Sequential variants of a 92-residue minibinder against a TY-Chap N-terminal domain-containing protein

The target is a TY-Chap N-terminal domain-containing protein from Tessaracoccus.

Target sequence: MAGWPQLQTALAAALASLNPGGNLVVTKASPEVRMQFSVSPEGDQLHAEVTNGTADDDRLPGRGWELCDAWGGVWRRSTVWPATTEQVTETVTEAAFVVRGLWGNPRPEGFGYLAWEEPAPAPAWQFWKSAKEKPLTFPDLGLPKAPEPDPNS
Starting binder sequence, the first reference: SRRAERAARRYIARLHELLARRFEALLRRYRRGEDVLEEVYELGAEIVALARLLRRFPRMFGDSGDSFADRVGRDLDYYLEELKEIAQELQR

Backbone model:
Amino acid sequence: MAGWPQLQTALAAALASLNPGGNLVVTKASPEVRMQFSVSPEGDQLHAEVTNGTADDDRLPGRGWELCDAWGGVWRRSTVWPATTEQVTETVTEAAFVVRGLWGNPRPEGFGYLAWEEPAPAPAWQFWKSAKEKPLTFPDLGLPKAPEPDPNS
Amino acid sequence: SRRAERAARRYIARLHELLARRFEALLRRYRRGEDVLEEVYELGAEIVALARLLRRFPRMFGDSGDSFADRVGRDLDYYLEELKEIAQELQR
């Protein structure tokens, strides 16, 4: 079983490989914890989001996290894209510090992952072409792949 | 948390209801022979945006959103297919 340092190294490599619209989620159901990383569709920002369902962790703002209230309890940290190796590593390290250290997940057991790439915006006369996302795989994470949500199921 | 999930569900449900009413109204205008092409483009874009948001809903809240996401997703797929067909017809 790979530990956090190996997972963090693999996450940094995975993030560095993303195209604009790329998303990578690492999640555990019990207790519920989520890290999500994304490159903006414009290709100008790398976002990290963490949640365990609480909105009141006052340790996070001093480390650069902002509370996103769209769904409650989601914290976001952002940097520029393209990102340097150091910026990508910091993004992963800070998310892992919250999940591992602050929220009490000393081992990455029980986590799985899901990854996808949002399509480029389609022209208006072909709007339906931007409706589907492209699944991505990252076997080097050493995590089981979480089931894809099926919009028709 | 369950409170955040309920809020997200209510928000998505309200967007779904609004888009369904607009779809039905647009369909009636199309059947009457009105040129609705620009409105098809606008509504299509909004439905695509909601479909993208919906695909993230179960990922945010684990198990509790599956049945809701399925029902809304089937409706959005139907609207997109119908709007695609209308757009292709009006573009001829």

The structures and the changes in binding described here are what computational models predict; none of them was observed in an experiment.

1. The first variant carried three changes in helix 2 of the binder: G44W, R52H and R59I. The starting binder had no reliably modelled placement on the target, so no contacts could be assigned to the old residues. The variant ranked lower, and the reference was kept. The new side chains could not be placed with confidence either, so the contacts offer no explanation.

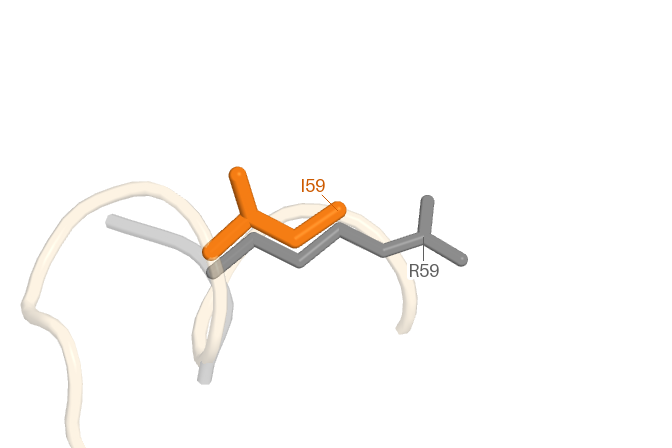
Close-up of R59I, with the old side chain gray, the new one orange and the target blue, and the old binder laid onto the new pose; no target residue is close enough to be drawn. Dashes in these pictures mark polar contacts in a single prediction; some don't hold up in repeat predictions, and the text doesn't count them.

2. V48W and F61G, both in helix 2, were made in the same starting binder. One enlarged a side chain and the other removed one, and the old contacts were again unresolved. This variant was predicted to bind more weakly than the reference, which stayed in place. With no dependable pose before or after, the cause remains open.

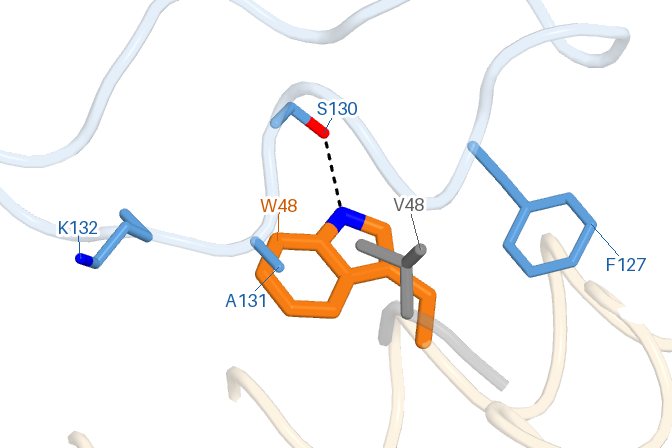
Close-up of V48W, with target residues F127, S130, A131 and K132.

3. The next variant combined A8L in helix 1, R56Y in helix 2 and L83Y in helix 3, still in the starting binder and still without known contacts for the old residues. It ranked lower and was set aside. No trustworthy interface emerged, so the result cannot be traced to any of the three.

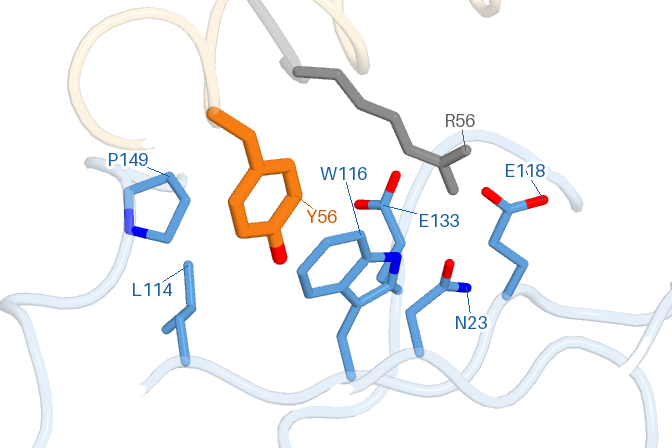
Close-up of R56Y, with target residues N23, L114, W116, E118, E133 and P149.

4. A4P, near the start of helix 1, and M60F, in helix 2, were introduced together, again from a reference with no assignable contacts. The variant ranked far higher and became the new reference, carrying both changes. A confident pose now appeared: the binder's P4 lay against G53, T54 and G73 of the target, and its F60 against K28, A29, E32, V33 and R34. The flat aromatic ring at 60 may have helped to fix the pose, but the two changes were not separated.

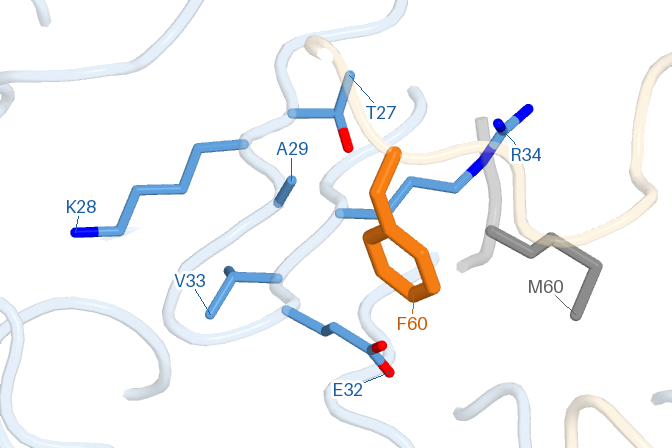
Close-up of M60F, with the old binder laid onto the new pose and target residues T27, K28, A29, E32, V33 and R34.

5. R2S and Y11H were then made at the binder's N-terminal end. R2, in a loop, had no lasting contact with the target, while Y11, in helix 1, rested on A70 and W71. The variant was predicted to bind more weakly, and the reference was unchanged. S2 gained hydrogen bonds to E32 through both its backbone and its side chain, but H11 touched nothing steadily. The lost aromatic contact at 11 probably outweighed the new polar ones.

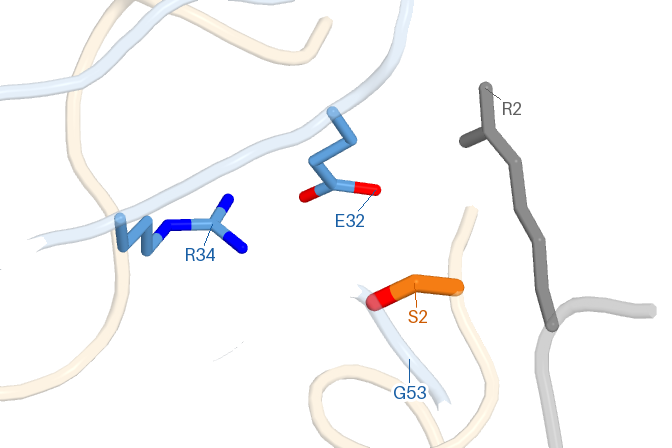
Close-up of R2S, with target residues E32, R34 and G53.

6. Y11H came next with two helix 3 changes, R74A and Q88L. In the reference, Y11 contacted A70 and W71, R74 only grazed N152 and S153, and Q88 lay on W128. The variant ranked lower and was not adopted. H11 again had no steady partner, A74 met P151, and L88 stayed on W128. F60 lost V33 and F61 lost T27, although P4, P58 and A87 each gained a neighbor. Loss of the tyrosine contact is a plausible reason, though not an isolated one.

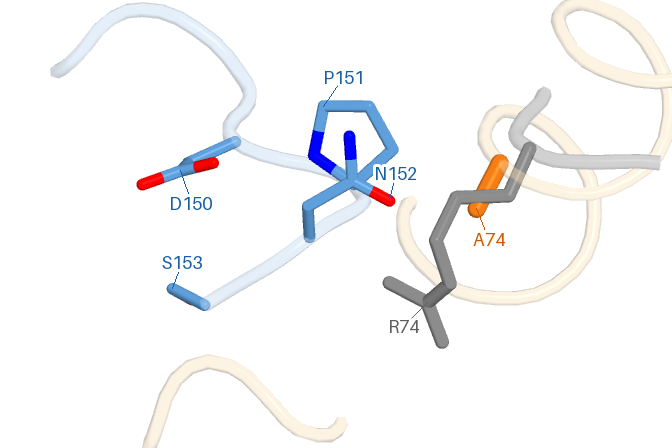
Close-up of R74A, with target residues D150, P151, N152 and S153.

7. Y11H and Q88L were also tried without the change at R74. Y11 again started on A70 and W71, and Q88 on W128. This pair, too, ranked below the reference, so R74A was not needed for a decline. L88 kept W128 while H11 lost its contacts, and P4 and F60 lost touch with G73 and R34 respectively. The smaller, more polar histidine probably suited the surface around W71 less well.

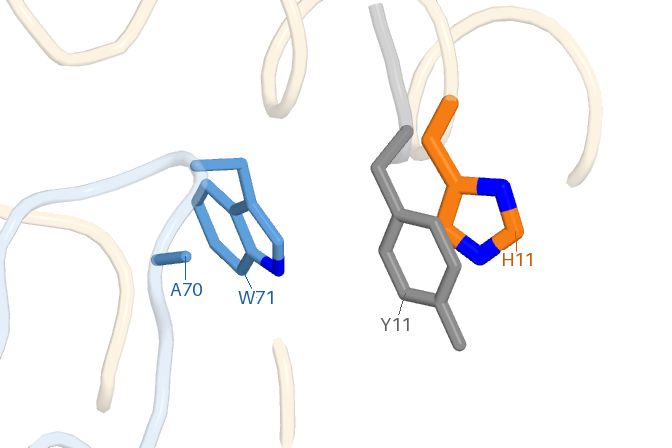
Close-up of Y11H, with target residues A70 and W71.

8. F60Y and F61N altered neighboring aromatic residues in helix 2. F60 contacted K28, A29, E32, V33 and R34; F61 contacted T27, G112, P144 and A146, and its backbone was hydrogen-bonded to that of A29. The variant ranked far lower, leaving the reference as it was. Neither Y60 nor N61 held a steady contact. Added polarity in a largely apolar site is a likely reason, but the pair does not show which change mattered more.

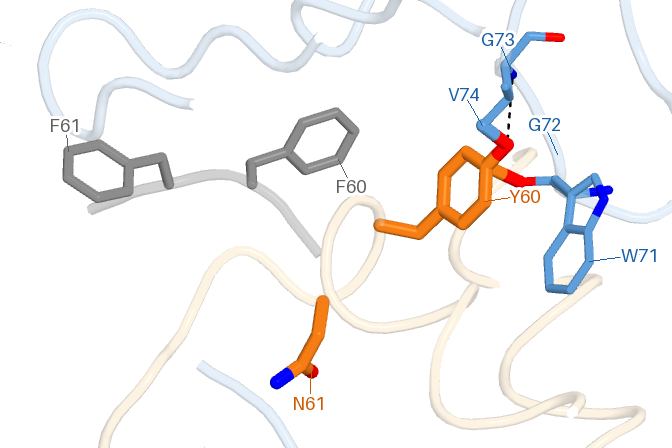
Close-up of F60Y and F61N, with the old binder laid onto the new pose and target residues W71, G72, G73 and V74.

9. Three changes followed: L53E and P58V in helix 2, and S67G in a loop. L53 and P58 both lay against W71, while S67 had no steady contact. The variant ranked higher and became the new reference with all three changes. The pose shifted. E53 now made only slight contact with W71, V58 moved to P149, and G67 still touched nothing. Elsewhere, R56 formed a salt bridge with E118, and the side chain of R52 a hydrogen bond to the backbone of P119. These polar contacts may explain the gain, but no single change can be credited.

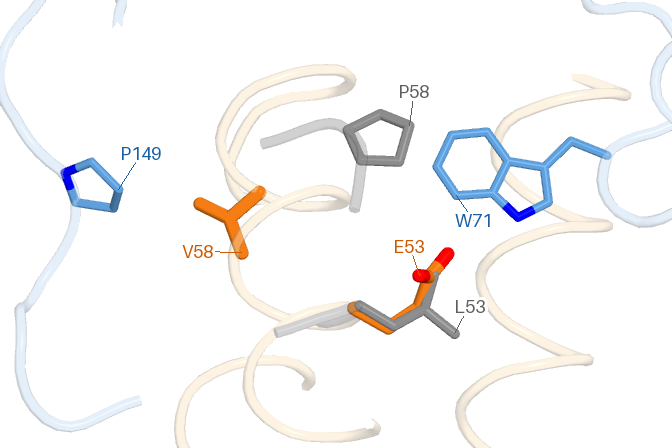
Close-up of P58V and L53E, with the old binder laid onto the new pose and target residues W71 and P149.

10. R55S and F60W in helix 2 were joined by K84P in helix 3. R55 made a salt bridge with E133 and a side-chain hydrogen bond to the backbone of S153, despite K132 nearby. In the shifted pose, F60 touched V25, R34, Q36, T51, W71 and V74, and its backbone was hydrogen-bonded to R34. K84 lay on W128. The variant ranked far lower, and the reference stood. S55 had little contact with E133, W60 sat instead among T27, Y113, L114 and A146, and P84 met F127 and W128. The larger indole may not have fitted the site held by F60, though three changes were mixed.

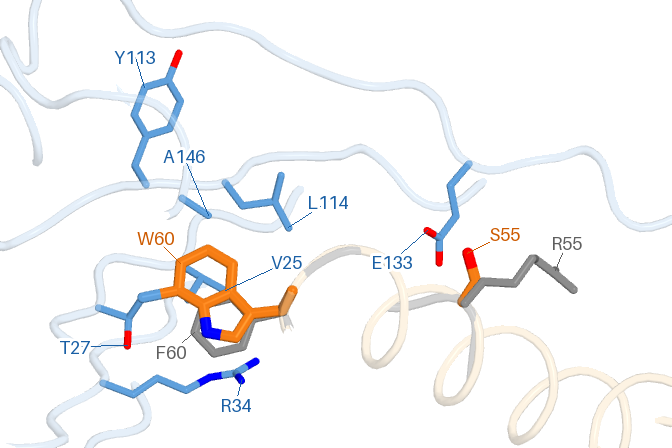
Close-up of F60W and R55S, with the old binder laid onto the new pose and target residues V25, T27, R34, Y113, L114, E133 and A146.

11. F60A was paired with K84E. F60 occupied the same site, bounded by V25, R34, Q36, T51, W71 and V74, and K84 rested on W128. The prediction was for much weaker binding, so neither change was kept. The confident pose disappeared, leaving no new contacts to describe. Alanine removes the whole aromatic ring, a likely contributor, but the charge reversal at 84 could also have mattered.

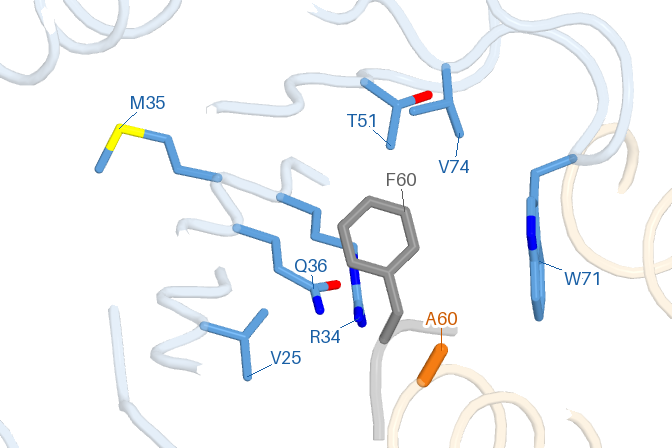
Close-up of F60A, with target residues V25, R34, M35, Q36, T51, W71 and V74.

12. G44F and A87Y placed aromatic rings at two small positions. G44, in helix 2, made slight contact with F127; A87, in helix 3, lay on W128. The variant ranked far lower, and the reference was retained. Again no reliable pose remained. The added bulk may have been too much for these close-fitting positions, although the two were not tested apart.

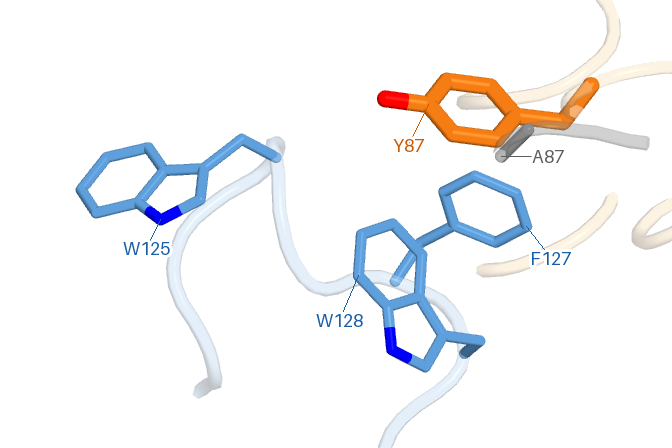
Close-up of A87Y, with target residues W125, F127 and W128.

13. Y79N and Q88L were both in helix 3. Y79 had no steady contact with the target, and Q88 lay on W128. The variant ranked higher and became the new reference, now carrying N79 and L88. N79 still touched nothing, and L88 kept the same partner, W128. Leucine may suit the apolar face of a tryptophan better than glutamine does, but the contacts alone do not explain the gain, and Y79N may have contributed.

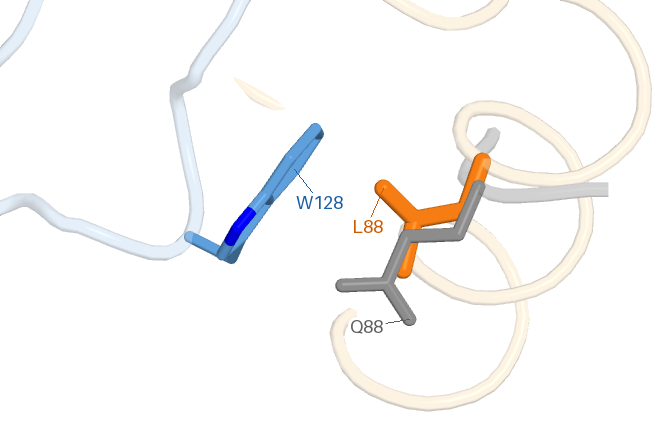
Close-up of Q88L, with target residue W128.

14. P4Q, K84F and L88M were combined. P4 touched G53, T54 and G73, while K84 and L88 both lay on W128. The variant ranked far lower and was dropped. Q4 formed side-chain hydrogen bonds to T51 and to the backbone of G73, and F84 and M88 stayed on W128. Yet A7 lost G72, Y11 lost A70, and E53 lost its hydrogen bond to W71. The new polar contacts evidently did not compensate, and the contacts do not fully explain so large a drop.

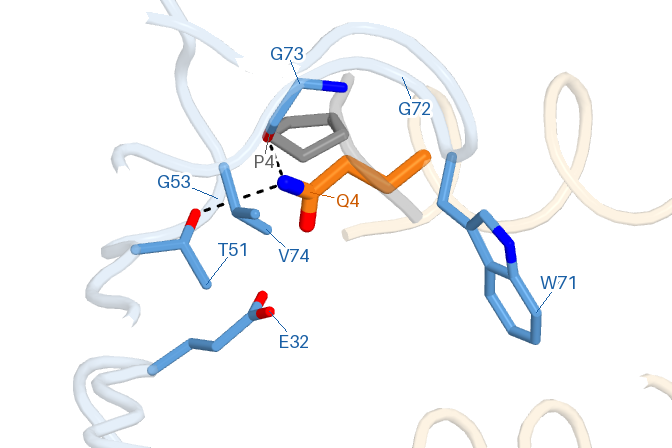
Close-up of P4Q, with target residues E32, T51, G53, W71, G72, G73 and V74.

15. F60H, K84V and A87I were made together. F60 filled the site formed by V25, R34, M35, Q36, T51, W71 and V74; K84 and A87 both touched W128. Much weaker binding was predicted, and the reference did not change. The pose was no longer reliable. Histidine is smaller and more polar than phenylalanine, which may have weakened the central contact, but the other two changes cannot be excluded.

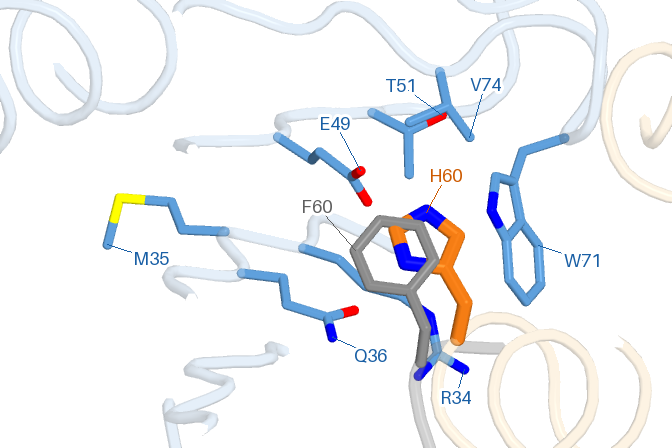
Close-up of F60H, with target residues R34, M35, Q36, E49, T51, W71 and V74.

16. A7N, R55F and K84F were combined. A7 lay on G72, R55 held its salt bridge with E133, and K84 rested on W128. The variant ranked lower and was not carried forward. N7 added a side-chain hydrogen bond to the backbone of G72, F55 touched W116 and E133, and F84 stayed on W128. However, the salt bridge at 55 was gone, R56 exchanged E118 for E49, and L88 left W128. Loss of the positive charge facing E133 is a reasonable partial explanation.

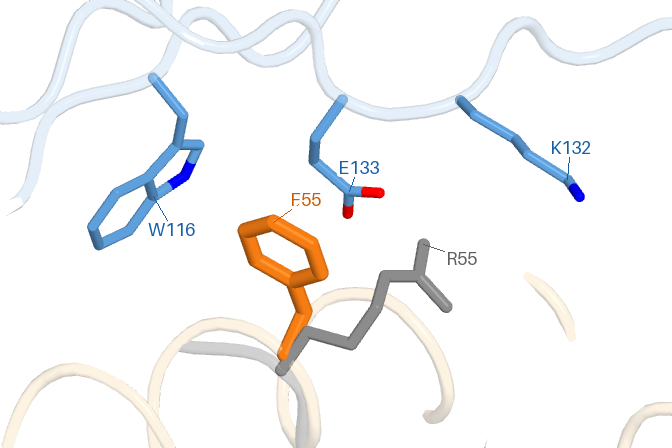
Close-up of R55F, with target residues W116, K132 and E133.

The best design overall was the variant from paragraph 13, which ranked far higher than the starting binder. It carries A4P, L53E, P58V, M60F, S67G, Y79N and Q88L.

Final binder sequence: SRRPERAARRYIARLHELLARRFEALLRRYRRGEDVLEEVYELGAEIVALARELRRFVRFFGDSGDGFADRVGRDLDYNLEELKEIALELQR

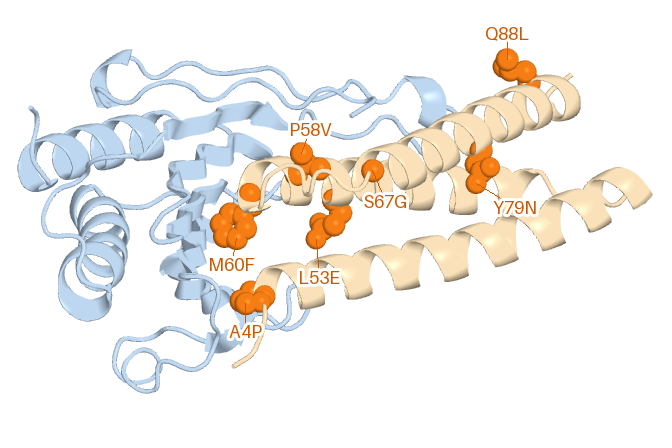
The whole final complex, with the target pale blue, the binder pale orange and the side chains that differ from the start shown as orange spheres.

For this target, the predictions favor a binder whose helix 2 carries the center of the interface. Position 60 calls for phenylalanine, set among V25, R34, M35, Q36, T51, W71 and V74; tyrosine, tryptophan, alanine and histidine all ranked far lower, though always alongside other changes. Around it, arginines suit the target's acidic residues: R55 pairs with E133, R56 with E118 and R59 with E148. Both replacements of R55 lost its salt bridge and ranked lower, again in mixed variants.

In helix 1, a compact proline at 4 fits beside G53, T54 and G73, and tyrosine at 11 is favored over histidine near A70. In helix 3, K84, A87 and L88 gather on W128. Leucine at 88 appears in the best design, while larger residues at 87 and every replacement tried at 84 came with lower ranks, without being isolated. The predictions therefore advise against polar or poorly sized substitutes at 60, loss of positive charge at 55, and added bulk at 87. They also suggest that extra hydrogen bonds, as at positions 2, 4 and 7, are no assurance of tighter predicted binding.